Biochemist: The target is a universal stress protein from Actinomycetes.

Target sequence: MKRIVVGVDGSPEATRAAERAAELAHGLGAELHVVCAYEHLEVERLRQGSEVLVRSTEADAEEKAVGVAKELQARHQTLVLAPYAVEGKPGEVLVRVAEEHDADIIVVGNKRVQGLARVLGSIARDVASRAHCDVFVAHTHER

Starting minibinder: SEYRESQFKDPKIPEKIKEAKALIKKKGIKDISSQTAKDLFKEAGYDLDKEGVSPDELKAIKMYLLLFVKLNQ

Backbone model:
Amino acid sequence: MKRIVVGVDGSPEATRAAERAAELAHGLGAELHVVCAYEHLEVERLRQGSEVLVRSTEADAEEKAVGVAKELQARHQTLVLAPYAVEGKPGEVLVRVAEEHDADIIVVGNKRVQGLARVLGSIARDVASRAHCDVFVAHTHER
Amino acid sequence: SEYRESQFKDPKIPEKIKEAKALIKKKGIKDISSQTAKDLFKEAGYDLDKEGVSPDELKAIKMYLLLFVKLNQ
Repeated sequence: MKRIVVGVDGSPEATRAAERAAELAHGLGAELHVVCAYEHLEVERLRQGSEVLVRSTEADAEEKAVGVAKELQARHQTLVLAPYAVEGKPGEVLVRVAEEHDADIIVVGNKRVQGLARVLGSIARDVASRAHCDVFVAHTHER
Repeated sequence: SEYRESQFKDPKIPEKIKEAKALIKKKGIKDISSQTAKDLFKEAGYDLDKEGVSPDELKAIKMYLLLFVKLNQ
């Protein structure tokens, strides 16, 4: 067992899916690839006096991926983690990264619908229809 | 520990990542850009531009160093 890919977006649901992926990777002796997609590169420059503050959608995605990887590394000290920020739509990015790295599993969260029903989100459906590897749907609802 | 599979074509790169991490600690670096990663590697004796490292490999190096910075804050 070699490689697992999980998507993150800064939401608690995606972070819980990433923890489930880390538990699976630990149990299997697999690497975990933590991917944050950004759909478009956007750069914002803010002048404040003599200083310029630069923000970008790429940098935001980098921070999200690294932030989750940091939390996972603290809980799983021997886990091999690779964080990524990749331009594209989330489902396409997950599949592409999985193919580029010959991943064995893509982990996606499910989407909670109001009440008792649960429905696969568009990302999970897109990944399931496109992936050439196993897809693990993690249950990520609150309490 | 042993690496059976390498994300990088050049097996020297994992060693240079370790050297770059040591330089990050020594210099107190708090943020990593692509240029910072290139500068650290060059100080460690590895010119990422001359060695023809792919854009994807450079991004991976940047992200490993950024993770290291965040872990040490």

Structural biologist: The structures and the changes in binding discussed here are all predictions, not measurements.

Biochemist: What does M63Y do in the binder's fourth helix?

Structural biologist: It lowers predicted affinity. M63 lies against the target's E62, V66 and P83, where a helix meets a strand. A rigid ring may fit there less easily than flexible methionine, but the mutant cannot be placed reliably.

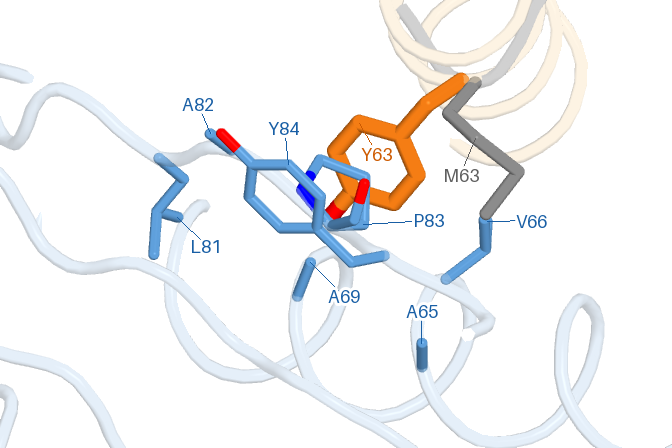
M63Y is overlaid on the parent's pose, with the old side chain gray, the new one orange and target residues, including V66, P83 and Y84, blue. Only one of the repeated predictions is pictured each time, with dashes for its possible hydrogen bonds; a bond that most other predictions lack is treated as absent in the text.

Biochemist: And L66K with L67F, along the same helix?

Structural biologist: Predicted affinity is lower. Both leucines touch the target's V66, and L67 also reaches its A69 and K70. Putting a charge against valine could be costly, though without a trustworthy pose or separate substitutions, this pair cannot establish that.

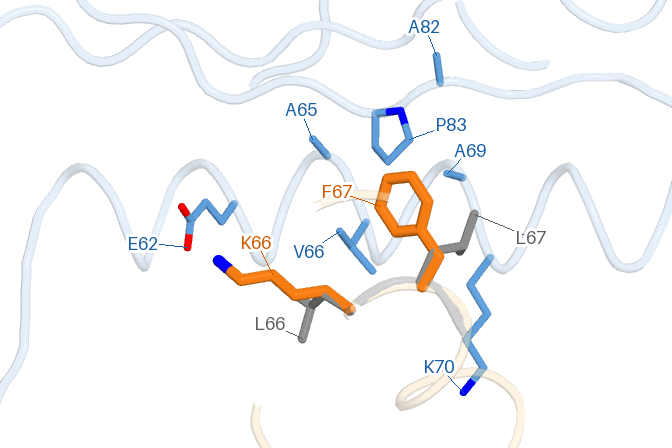
L66K and L67F are overlaid on the parent's pose near target V66, A69 and K70.

Biochemist: What about L71M, near the binder's C terminus?

Structural biologist: Predicted affinity is essentially unchanged, so leucine stays. Either side chain rests against target K70 and Q73, suggesting that both supply enough nonpolar surface. A new contact between binder R4 and target R3 brings no evident benefit.

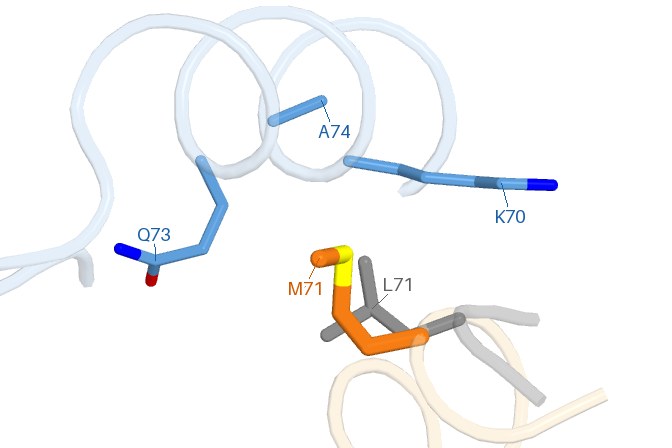
L71M is shown beside target K70, Q73 and A74.

Biochemist: How do L67V and L71H fare together?

Structural biologist: They give lower predicted affinity. The parent's leucines cover target V66, A69, K70 and Q73. Shorter valine and more polar histidine may cover that helix less well, although the mutant's binding position is uncertain.

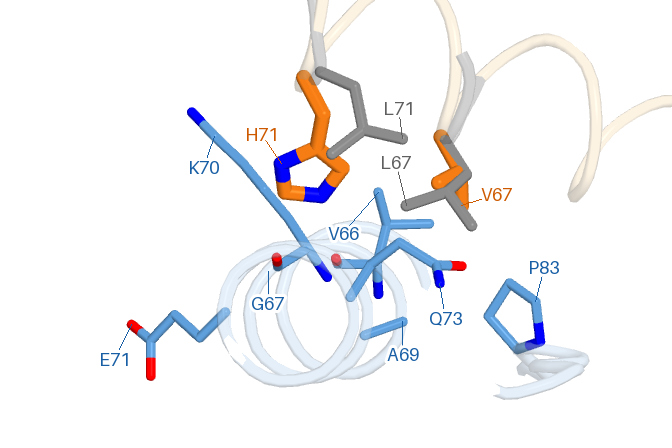
L67V and L71H are superimposed on the parent's pose by target V66, A69, K70 and Q73.

Biochemist: What happens with M63Q?

Structural biologist: Predicted affinity falls, and no dependable pose emerges. Glutamine resembles methionine in length and flexibility but has a polar tip, so I infer that the patch around target V66 and P83 prefers a nonpolar partner.

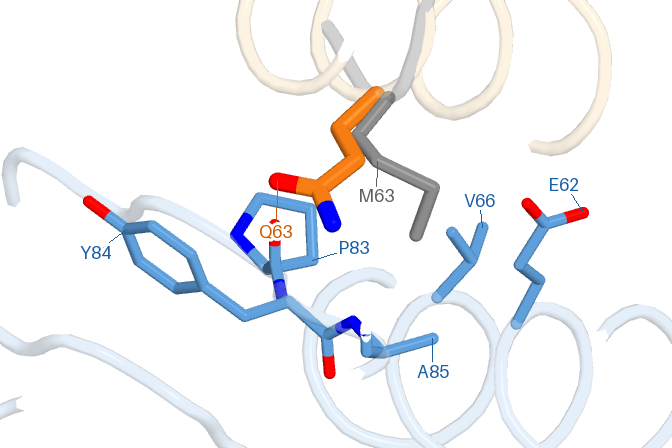
M63Q is overlaid on the parent's pose near target E62, V66 and P83.

Biochemist: And Y64Q with K70Y, both in the fourth helix?

Structural biologist: Predicted affinity is higher, and this mutant becomes the parent. Binder position 64 trades contact with target A82 for a hydrogen bond to the backbone of target L81. Binder Y70 keeps the contact with target V66 and lies against target K70, replacing a backbone hydrogen bond there. Either the glutamine's bond or the ring's broad surface could explain the gain.

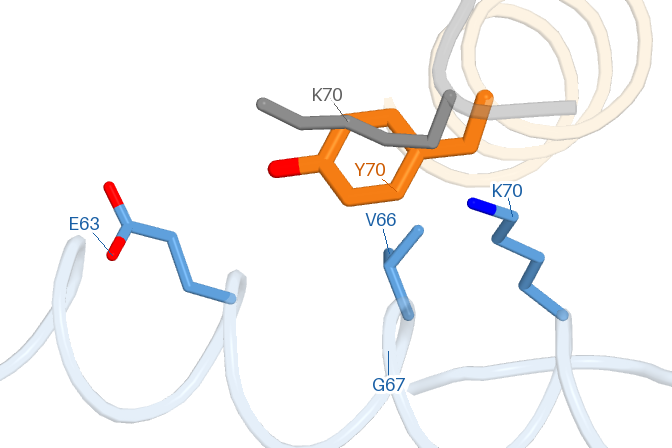
K70Y is shown with target E63, V66, G67 and K70.

Biochemist: What about Y3H, in the first helix, with K62E in the fourth?

Structural biologist: Predicted affinity is far lower. Binder Y3 has no stable contact, whereas K62 forms a salt bridge with target E62. Turning that attraction into repulsion is the likelier cause, but the pose is unresolved and histidine may contribute.

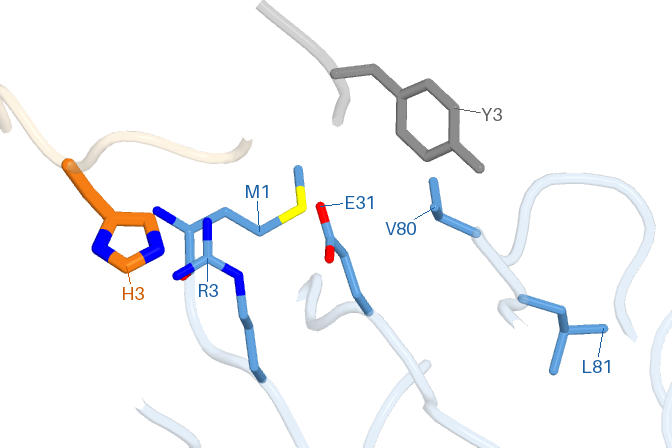
Y3H is overlaid on the parent's pose near target R3, E31 and V80.

Biochemist: How does Q7L with Y70E compare?

Structural biologist: It sharply lowers predicted affinity, leaving no reliable pose. Leucine's side chain cannot make Q7's hydrogen bond to target Y84, and glutamate puts a charge where the ring meets target V66 and K70. Either change could matter.

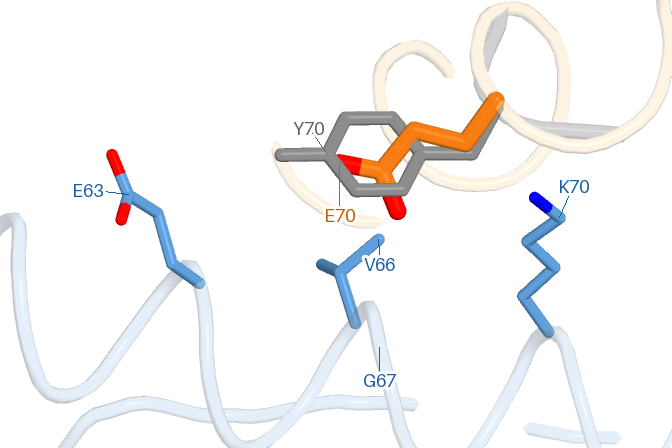
Y70E is superimposed on the parent's pose beside target V66, G67 and K70.

Biochemist: And L66Y with Y70L?

Structural biologist: Again, predicted affinity is much lower. Both binder positions touch target V66 in the parent, and the mutant's placement is unclear. Swapping them preserves composition, which suggests that it matters where the ring sits.

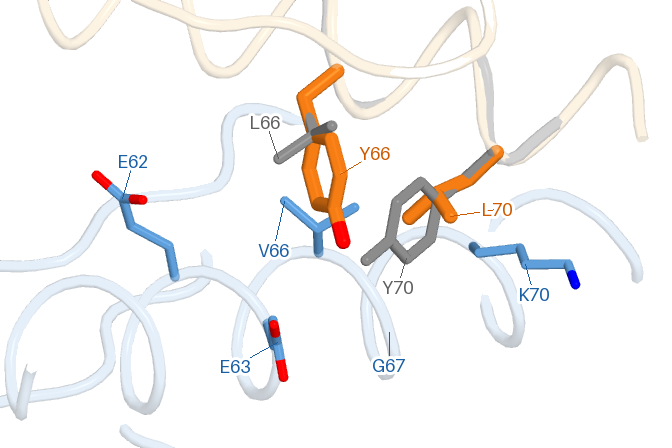
L66Y and Y70L are overlaid on the parent's pose near target E62, V66 and K70.

Biochemist: What does Y3F with M63Y give?

Structural biologist: Lower predicted affinity. Neither ring at binder position 3 engages the target steadily. Y63 hydrogen-bonds to target E62 and touches its P83 and Y84, but lacks methionine's contact with target V66. That agrees with M63Y alone, though the contacts do not clearly explain the loss.

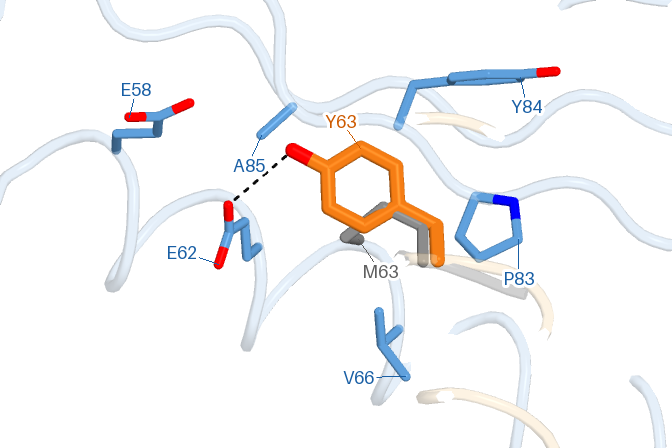
M63Y is shown among target E62, V66, P83 and Y84.

Biochemist: What about Y3L and R4W in the first helix?

Structural biologist: Predicted affinity is far higher, and both are carried forward. Neither old residue has a lasting contact. Now L3 nestles against target K2, R3 and E31, W4 covers target E31 and A82, and both make backbone hydrogen bonds. Binder E2 also gains target V80, and M63 gains target Y84. The nonpolar side chains seem to anchor this end of the binder on the target's strands, where even charged residues offer carbon surfaces for packing.

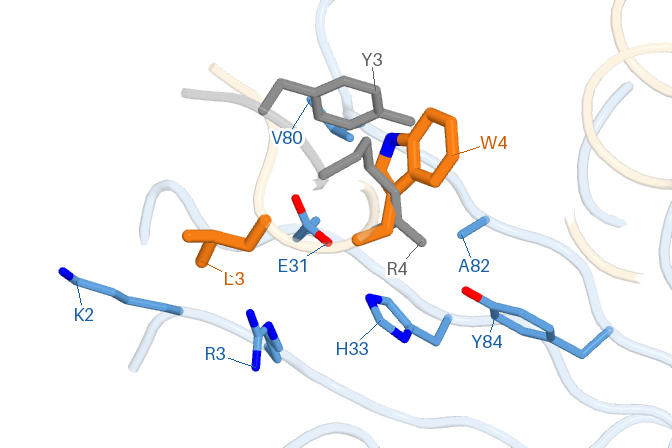
Y3L and R4W are shown with target K2, R3, E31 and A82.

Biochemist: And L67F by itself?

Structural biologist: It raises predicted affinity and joins the parent. Leucine touches target V66, A69, K70 and P83; phenylalanine touches target A69, L81 and P83. The ring may fill the space between helix and strand better. Binder Y70 also gains a backbone hydrogen bond to target K70, while M63 loses target V66. This points to L66K as the earlier pair's problem, although the parent differs.

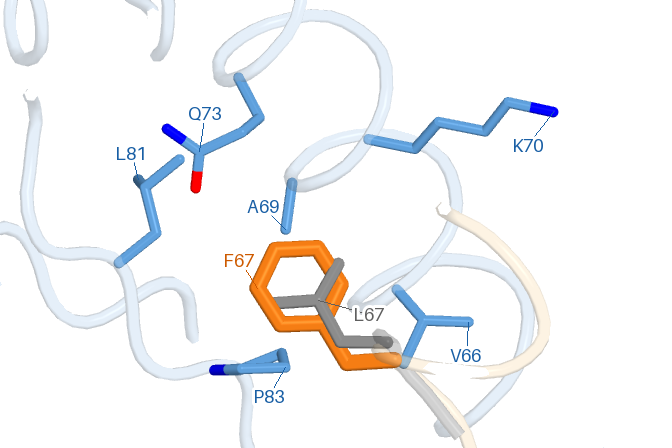
L67F is shown beside target A69, L81 and P83.

Biochemist: How do L3Y and Q7W fare?

Structural biologist: Predicted affinity drops steeply. Both rings reach target H101, but Q7's hydrogen bond to target Y84 disappears, and binder W4 loses its backbone bond to target E31 and its contact with target A82. The added bulk may dislodge W4.

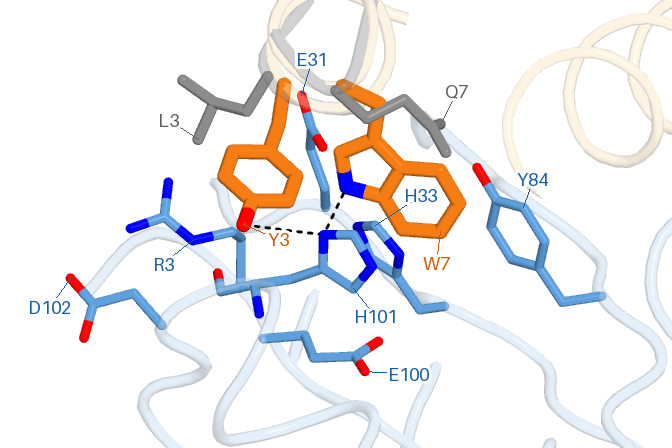
L3Y and Q7W are shown among target R3, E31, H33, Y84 and H101.

Biochemist: What about L3K with L66F?

Structural biologist: Much lower predicted affinity. Binder K3 gains a salt bridge to target D104 but stops packing against target K2 and E31. F66 extends from target V66 onto the acidic E62 and E63 nearby. Lost leucine packing or a ring beside acids could outweigh the added contacts.

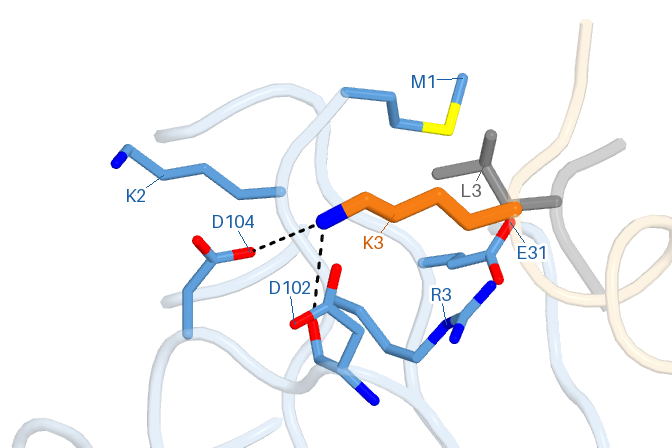
L3K is shown with target K2, R3, E31, D102 and D104.

Biochemist: And E2H, in the binder's opening loop, with W4S?

Structural biologist: This mutant's predicted affinity is far lower. Binder position 2 loses target V80, position 4 loses target A82, and both new residues only graze target E31. L3 also loses its packing against target K2 and R3. Serine is plausibly too small to replace tryptophan, though histidine may share the blame.

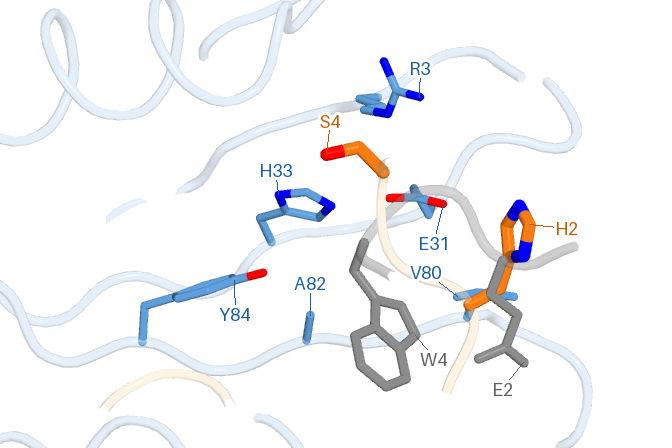
E2H and W4S are shown near target R3, E31, V80 and A82.

Biochemist: What happens with L3I and L71R?

Structural biologist: Predicted affinity falls a long way. I3 keeps target R3 and E31 but loses target K2. R71 merely brushes target K70 and loses target Q73, while binder Y70 loses a contact with target G67. Packing thins at both ends of the interface, so either substitution could be responsible.

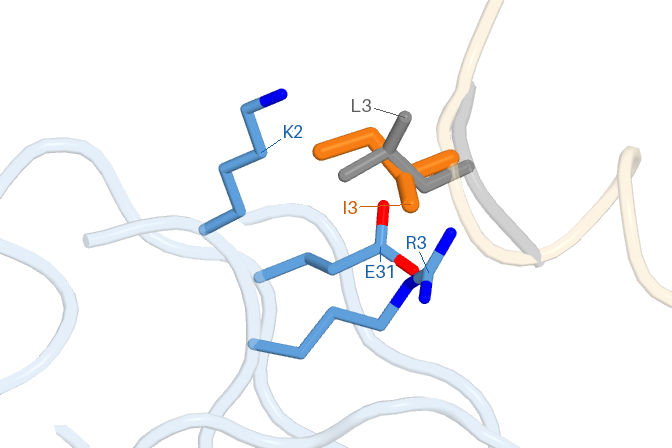
L3I is shown beside target K2, R3 and E31.

Biochemist: And W4R alone?

Structural biologist: Predicted affinity is far lower, which isolates tryptophan's importance. Arginine hydrogen-bonds to the backbone of target M1 but gives up target E31 and A82, and brings its positive charge close to target R3. Binder L3 shifts from target K2 and R3 toward A82. Lost packing and repulsion probably both contribute.

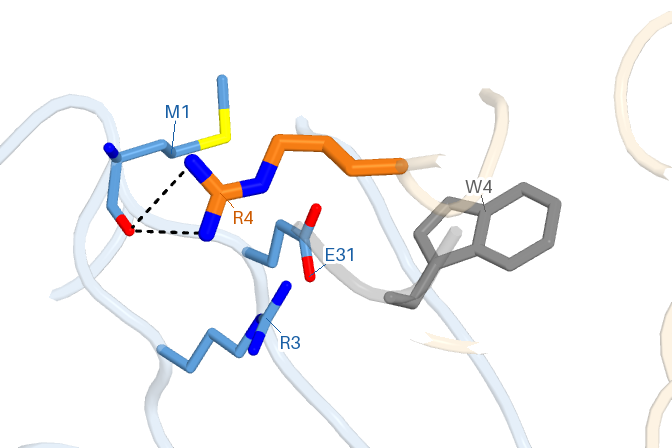
W4R is shown near target M1, R3 and E31, with the parent overlaid on the mutant's pose.

Biochemist: Which design comes out best overall?

Structural biologist: The one carrying Y3L, R4W, Y64Q, L67F and K70Y. Its predicted affinity is far higher than the starting design's, and its interface is modelled with confidence.

Its sequence: SELWESQFKDPKIPEKIKEAKALIKKKGIKDISSQTAKDLFKEAGYDLDKEGVSPDELKAIKMQLLFFVYLNQ

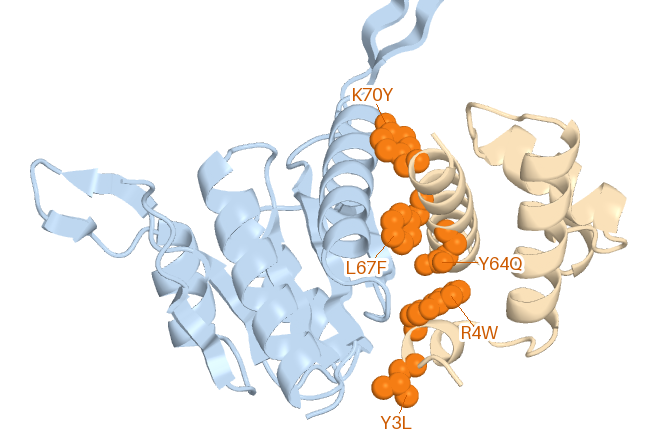
The final complex has the target in pale blue and the binder in pale orange, with side chains that differ from the start as orange spheres.

Biochemist: So what does this target want from a binder?

Structural biologist: The predictions favor two largely nonpolar anchors. On the first helix, L3 and W4 cover the target's K2, R3, E31 and A82, with the clearest evidence for tryptophan. On the fourth, they favor flexible, nonpolar M63, leucine at 66, rings at 67 and 70, and leucine or methionine at 71, covering the target's helix from E62 to Q73 and the neighboring strand.

Polar contacts accompany that packing: binder Q7 with target Y84, and binder K59 and K62 with target E58 and E62. The predictions disfavor arginine at binder position 4 and tyrosine or glutamine at 63. With less certainty, since the substitutions come in pairs, they also argue against reversing the charge at 62, crowding W4 with rings at 3 and 7, or putting charges at 3, 66, 70 or 71.